Nanobody design review: the HTH dtxR-type domain-containing protein of Streptococcus agalactiae

Target sequence: MHRSFLEENYLEAIYILQQRNESVRSIDVAEYLSVAKSSVNSAVNKLLTQQYITFEDDKIIRMTAEGEKIAEFVYEKHLYLKKLLCKMGIDETEADEIACLLEHILKEDSFKKIKKFVQDKKII

Starting nanobody (VHH): QWQLVESGGGLVQAGGSLRLSCTASGFPVSRNIMGWYRQTAGNEREWVAFILTSGLKLYADSVKGRFTISRDNAKNTVYLQMNSLKPEDTAVYYCAAFPLVNGILIPYWGQGTPVTVSS

The site on this protein was mostly helical. It combined hydrophobic target residues (Leu6, Tyr10, Ala13, Leu33, Val35, Cys100 and Leu101) with an acidic stretch (Glu94, Asp96 and Glu97). The starting binder covered most of the hydrophobic surface with CDR3, while CDR1 and CDR2 met the helix bearing target Glu94, Glu97 and Leu101. Residues are numbered sequentially along each chain, not by an antibody scheme. All structures and binding outcomes here were computed, not measured. Each round was built on and compared with the best design so far, called the reference.

In round 1, p.Ile104Thr underperformed the starting design in silico. Binder Ile104, in CDR3, had rested against target Asn9, Glu12, Ala13 and Leu33, whereas the threonine variant could not be placed reliably. Threonine keeps the branched shape but is shorter and carries a hydroxyl, probably a poor match for the nonpolar surface of target Ala13 and Leu33.

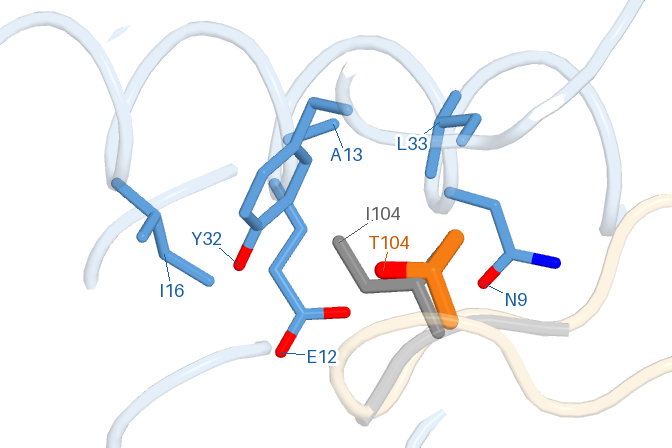
Binder p.Ile104Thr, with the old side chain in gray, the new one in orange and target residues including Asn9, Glu12, Ala13 and Leu33 in blue. The close-ups each come from a single predicted structure, whose polar contacts are dashed; the description keeps to bonds found in a majority of the models.

Round 2, p.Leu100Val, was predicted to be tolerated, scoring about level with the reference. The CDR3 leucine had touched target Asp96 and Cys100, and the shorter valine reached only Cys100. This suggested that the contact with the aspartate contributed little. With no clear gain, the binder kept Leu100.

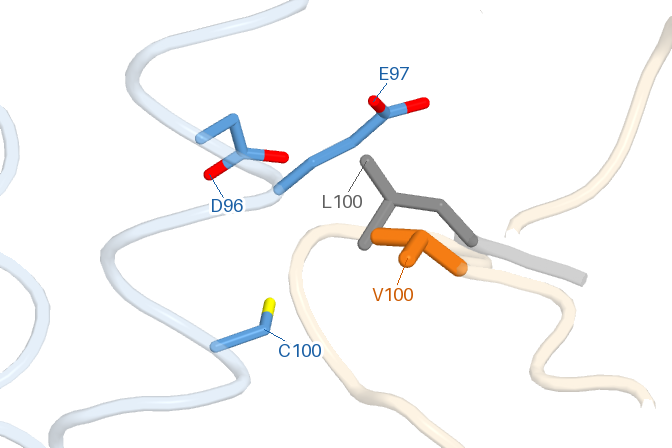
Binder p.Leu100Val beside target Asp96, Glu97 and Cys100.

Round 3 combined p.Leu56Arg + p.Asn102His + p.Leu105Met and gave a better predicted binder. In CDR2, Leu56 had only grazed target Glu94 and Ile98, while arginine lay against Glu94 and formed a salt bridge with it. In CDR3, His102 preserved the asparagine's packing against target Tyr32 and its hydrogen bond to that residue's backbone. Binder Met105 kept the backbone hydrogen bond to target Asn9 and the contacts with Cys100 and Leu101, and its longer, flexible chain also reached Glu97. Binder Leu52 meanwhile exchanged a contact with target Glu97 for one with Glu94.

A positive charge beside the acidic stretch was a plausible source of the gain, but none of the mutations was tested alone. All three entered the new reference.

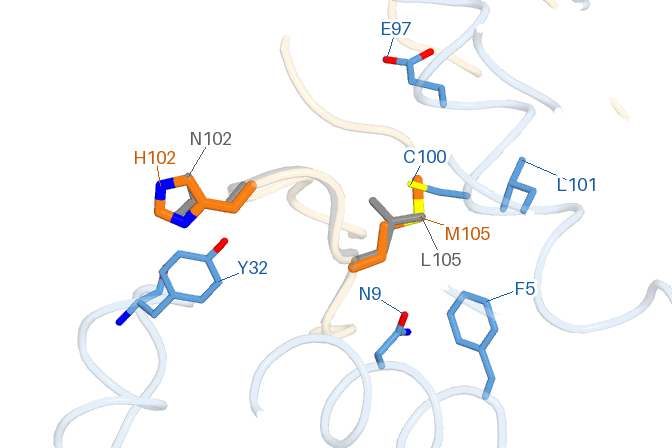
Binder p.Asn102His + p.Leu105Met with target Phe5, Asn9, Tyr32, Glu97, Cys100 and Leu101.

In round 4, p.Pro107Ile scored below the reference. The CDR3 proline had contacted target Leu6; isoleucine met Phe5 instead, and binder Met105 lost its contact with target Glu97. Proline restricts the backbone, so replacing it may have disturbed the way this part of the loop presented its side chains.

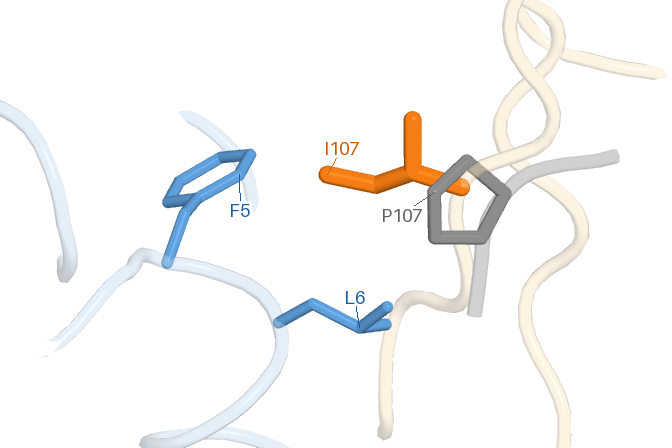
Binder p.Pro107Ile next to target Phe5 and Leu6.

Round 5, p.Leu52Ser + p.Val101Thr + p.Ile104Val, was predicted to be severely damaging. In the reference, binder Leu52 touched target Glu94, binder Val101 touched target Leu33, and binder Ile104 occupied the patch around target Ala13 and Leu33. No dependable complex emerged for the variant. Each mutation removed nonpolar surface, which could explain the loss, although their shares could not be separated.

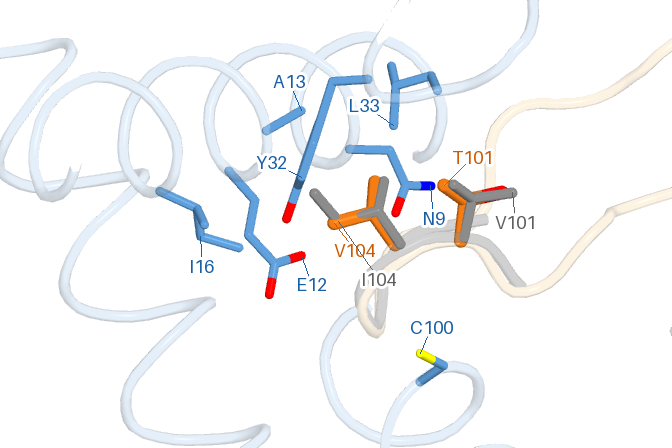
Binder p.Val101Thr + p.Ile104Val among target residues including Asn9, Glu12, Ala13 and Leu33.

With p.Val101Trp + p.Gly103Ala + p.Ile106Val, round 6 scored far below the reference. All three positions lay in CDR3: Val101 against target Leu33, Gly103 just brushing target Glu12, His78, Asp96 and Cys100, and Ile106 against target Leu6, Tyr10, Leu33 and Val35. The variant's placement was uncertain. Crowding by tryptophan or alanine, loss of glycine's backbone freedom and poorer filling by valine were all possible causes.

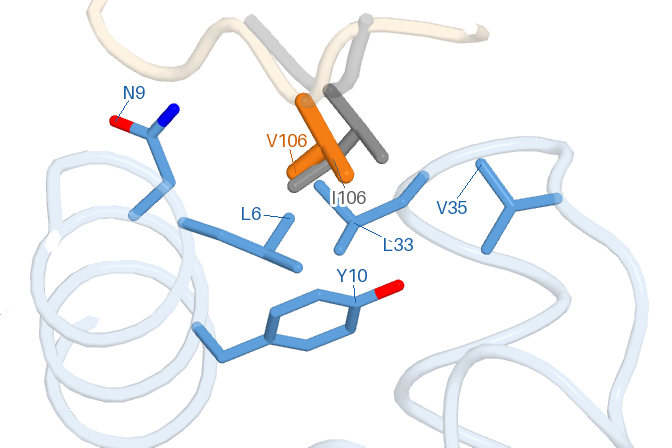
Binder p.Ile106Val with target Leu6, Asn9, Tyr10, Leu33 and Val35.

Round 7 introduced p.Thr53Arg, which made a much poorer predicted binder. Thr53, in CDR2, had both packed against target Glu97 and hydrogen-bonded to it. Arginine offered a complementary charge, yet the variant had no convincing binding mode. A short hydroxyl side chain apparently suited this close approach better than a long, flexible one.

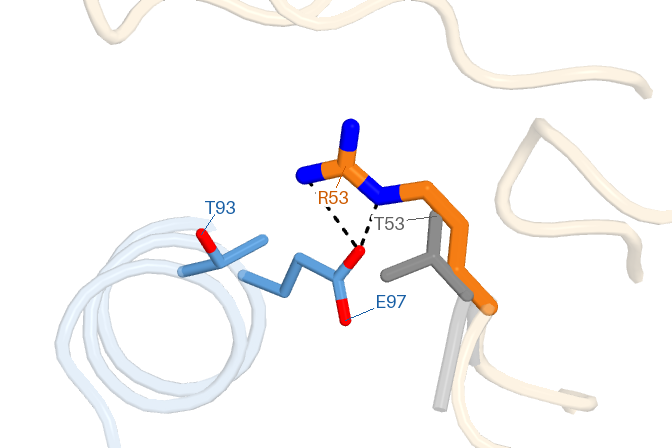
Binder p.Thr53Arg near target Thr93 and Glu97.

In round 8, p.Ile104Asn underperformed by a wide margin in silico. The isoleucine's contacts with target Asn9, Glu12, Ala13 and Leu33 gave way to a model too uncertain to interpret. Like threonine in round 1, asparagine put a polar group where the target seemed to favor hydrocarbon, and burying an amide without hydrogen-bond partners is costly.

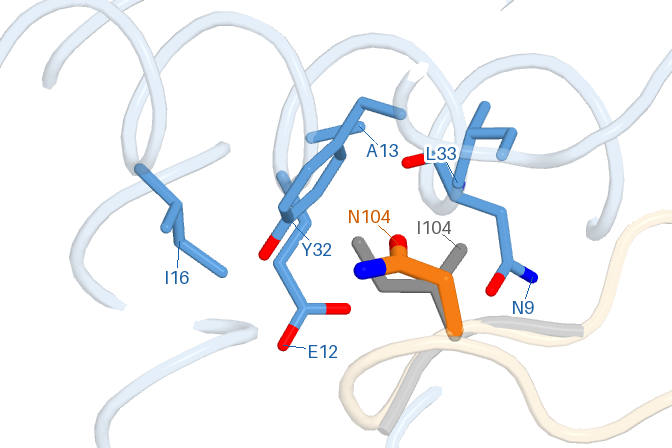
Binder p.Ile104Asn amid target Asn9, Glu12, Ala13, Ile16, Tyr32 and Leu33.

The mutation in round 9, p.Leu100Phe, was predicted to be highly damaging. In this reference, binder Leu100 lay along target Asp96, Glu97 and Cys100; with phenylalanine, the nanobody could not be positioned with confidence. Since valine had been tolerated earlier, the space against this helix probably accepted a smaller aliphatic group more readily than a rigid aromatic ring.

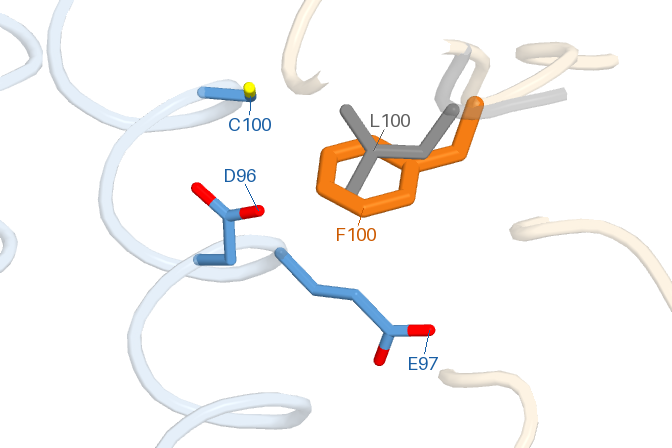
Binder p.Leu100Phe alongside target Asp96, Glu97 and Cys100.

Round 10, p.Phe98Leu, outperformed the reference in silico and was carried forward. Phe98, near the start of CDR3, had made no consistent contact with the target, and leucine only skimmed target Leu101. So marginal a contact did not explain the gain, and an effect on the loop's own packing remained a conjecture.

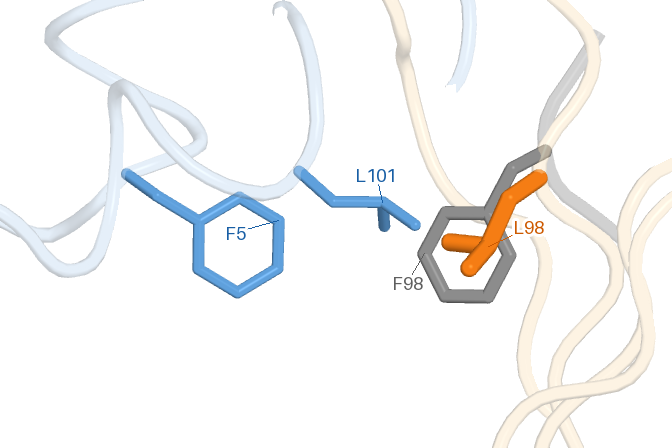
Binder p.Phe98Leu with target Phe5 and Leu101.

In round 11, p.Leu52Tyr + p.Val101Asn + p.Ile104Thr scored far below the updated reference. Binder Leu52 had contacted target Glu94 and Ile98, while binder Val101 and Ile104 both leaned on target Leu33. The prediction gave no trustworthy arrangement for the variant. Threonine at 104 had already been unfavorable alone, and a polar residue at 101 or a bulky ring at 52 may have added to the cost.

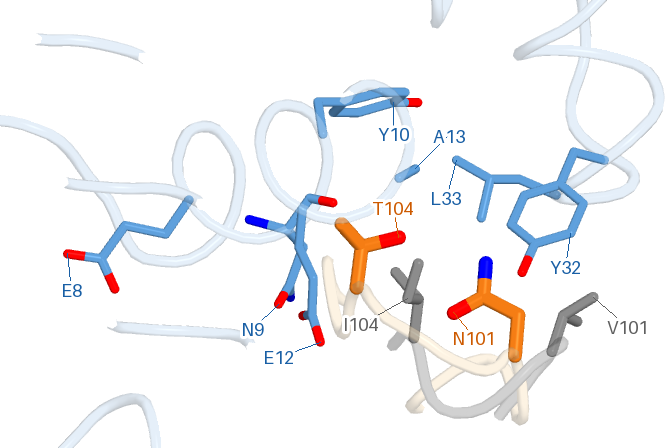
Binder p.Val101Asn + p.Ile104Thr, laid onto the earlier design's pose, with target residues including Asn9, Glu12, Ala13 and Leu33.

Round 12 tested p.Ile106Pro and yielded a poorer predicted binder. Proline retained the contacts with target Leu33 and Val35 but lost those with Leu6 and Tyr10. Elsewhere, binder Met105 reached target Phe5, and binder Tyr108 gained a hydrogen bond to the backbone of target Ser34 and a contact with Val35. These additions apparently could not replace an isoleucine spanning both sides of the hydrophobic patch.

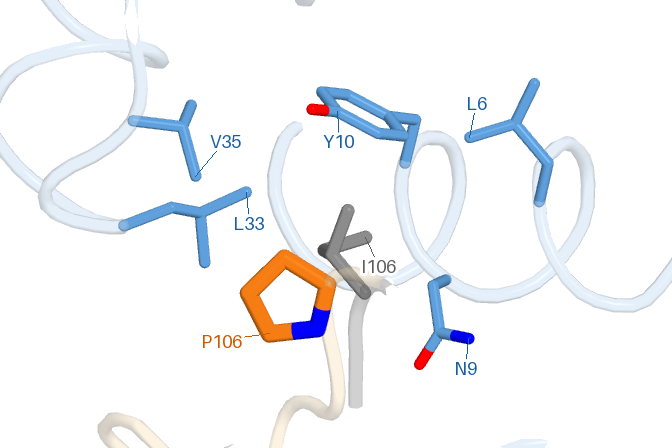
Binder p.Ile106Pro facing target Leu6, Asn9, Tyr10, Leu33 and Val35.

Round 13 repeated p.Thr53Arg, now in a binder carrying Leu98, and it underperformed in silico. This time the complex could be interpreted. Arginine touched target Glu97 and formed a salt bridge in place of the threonine's hydrogen bond, while binder Ile33 lost contact with target Leu101. Together with round 7, this suggested that compact fit mattered more than charge at position 53.

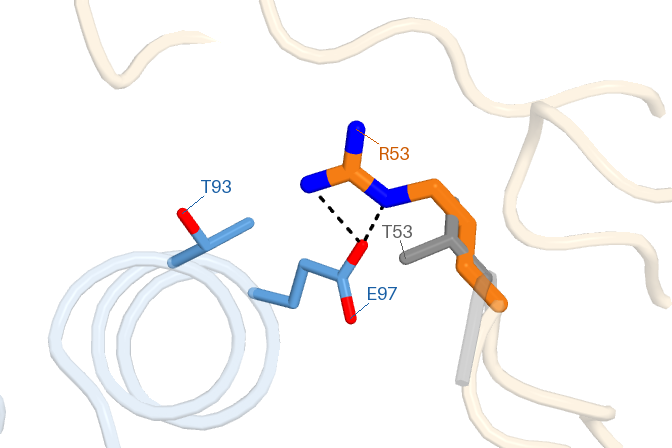
Binder p.Thr53Arg shown with target Thr93 and Glu97.

In round 14, p.Ile33Val was predicted to be advantageous, and the variant became the reference. The CDR1 isoleucine had contacted target Glu97 and Leu101, whereas valine kept only Glu97. The contacts alone did not account for the improvement, though a smaller side chain may have let neighboring residues settle more comfortably against the helix.

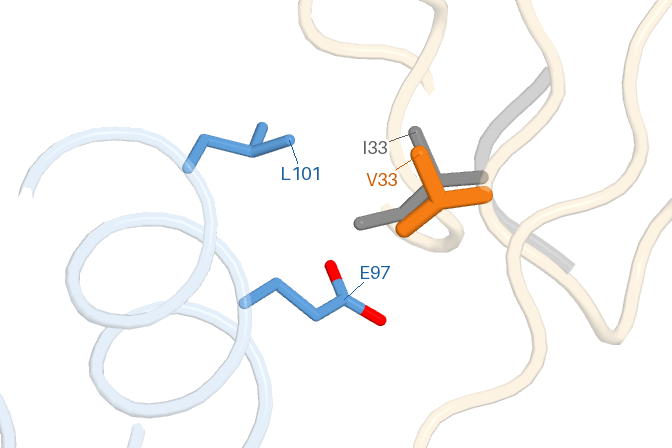
Binder p.Ile33Val beside target Glu97 and Leu101.

Round 15, p.His102Trp, scored far below that reference. Tryptophan still lay against target Tyr32 and also reached Arg20, but the hydrogen bond to the Tyr32 backbone disappeared. Both asparagine and histidine had made that bond from this CDR3 position, so its loss, perhaps together with the larger ring, was a likely cause.

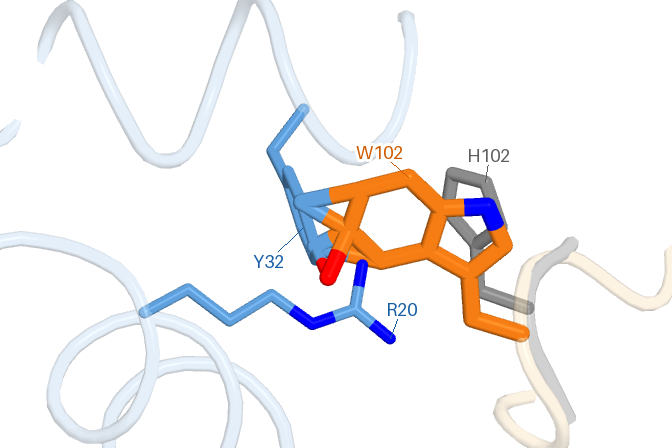
Binder p.His102Trp with target Arg20 and Tyr32.

The best design overall was the round 14 reference, carrying p.Ile33Val + p.Leu56Arg + p.Phe98Leu + p.Asn102His + p.Leu105Met. It was a far better predicted binder than the starting nanobody, and its interface was modelled with confidence.

Final sequence: QWQLVESGGGLVQAGGSLRLSCTASGFPVSRNVMGWYRQTAGNEREWVAFILTSGRKLYADSVKGRFTISRDNAKNTVYLQMNSLKPEDTAVYYCAALPLVHGIMIPYWGQGTPVTVSS

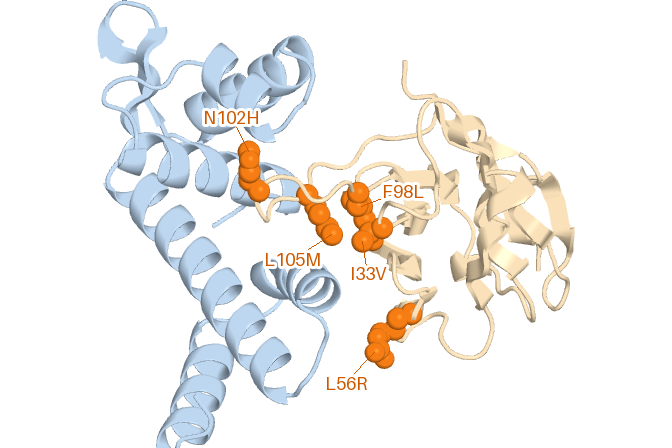
The whole final complex, with the target in pale blue, the binder in pale orange and the side chains that differ from the start as orange spheres.

Overall, the predictions favored an aliphatic CDR3 surface, with Ile104 against target Ala13 and Leu33, and Ile106 spanning target Leu6, Tyr10, Leu33 and Val35. Binder Val101 also covered target Leu33, but was only ever changed in combination. Around this core, they favored leucine or valine at binder position 100, a modestly sized hydrogen-bond donor at 102 for the target Tyr32 backbone, and proline at 107. Methionine at 105, like the original leucine, covered target Cys100 and Leu101 while its backbone bonded to Asn9.

Along the acidic stretch, the favored binder kept the short hydrogen-bonding residues Thr53 and Ser54 opposite target Glu97 and Glu94, respectively. It also paired its Arg56 with target Glu94, a feature supported only as part of a combination. Smaller hydrophobic residues at binder positions 33 and 98 scored better for reasons the contacts left open. The predictions argued against polar residues at 104, large aromatic rings at 100 or 102, proline at 106 and arginine at 53, even where such a change added new contacts.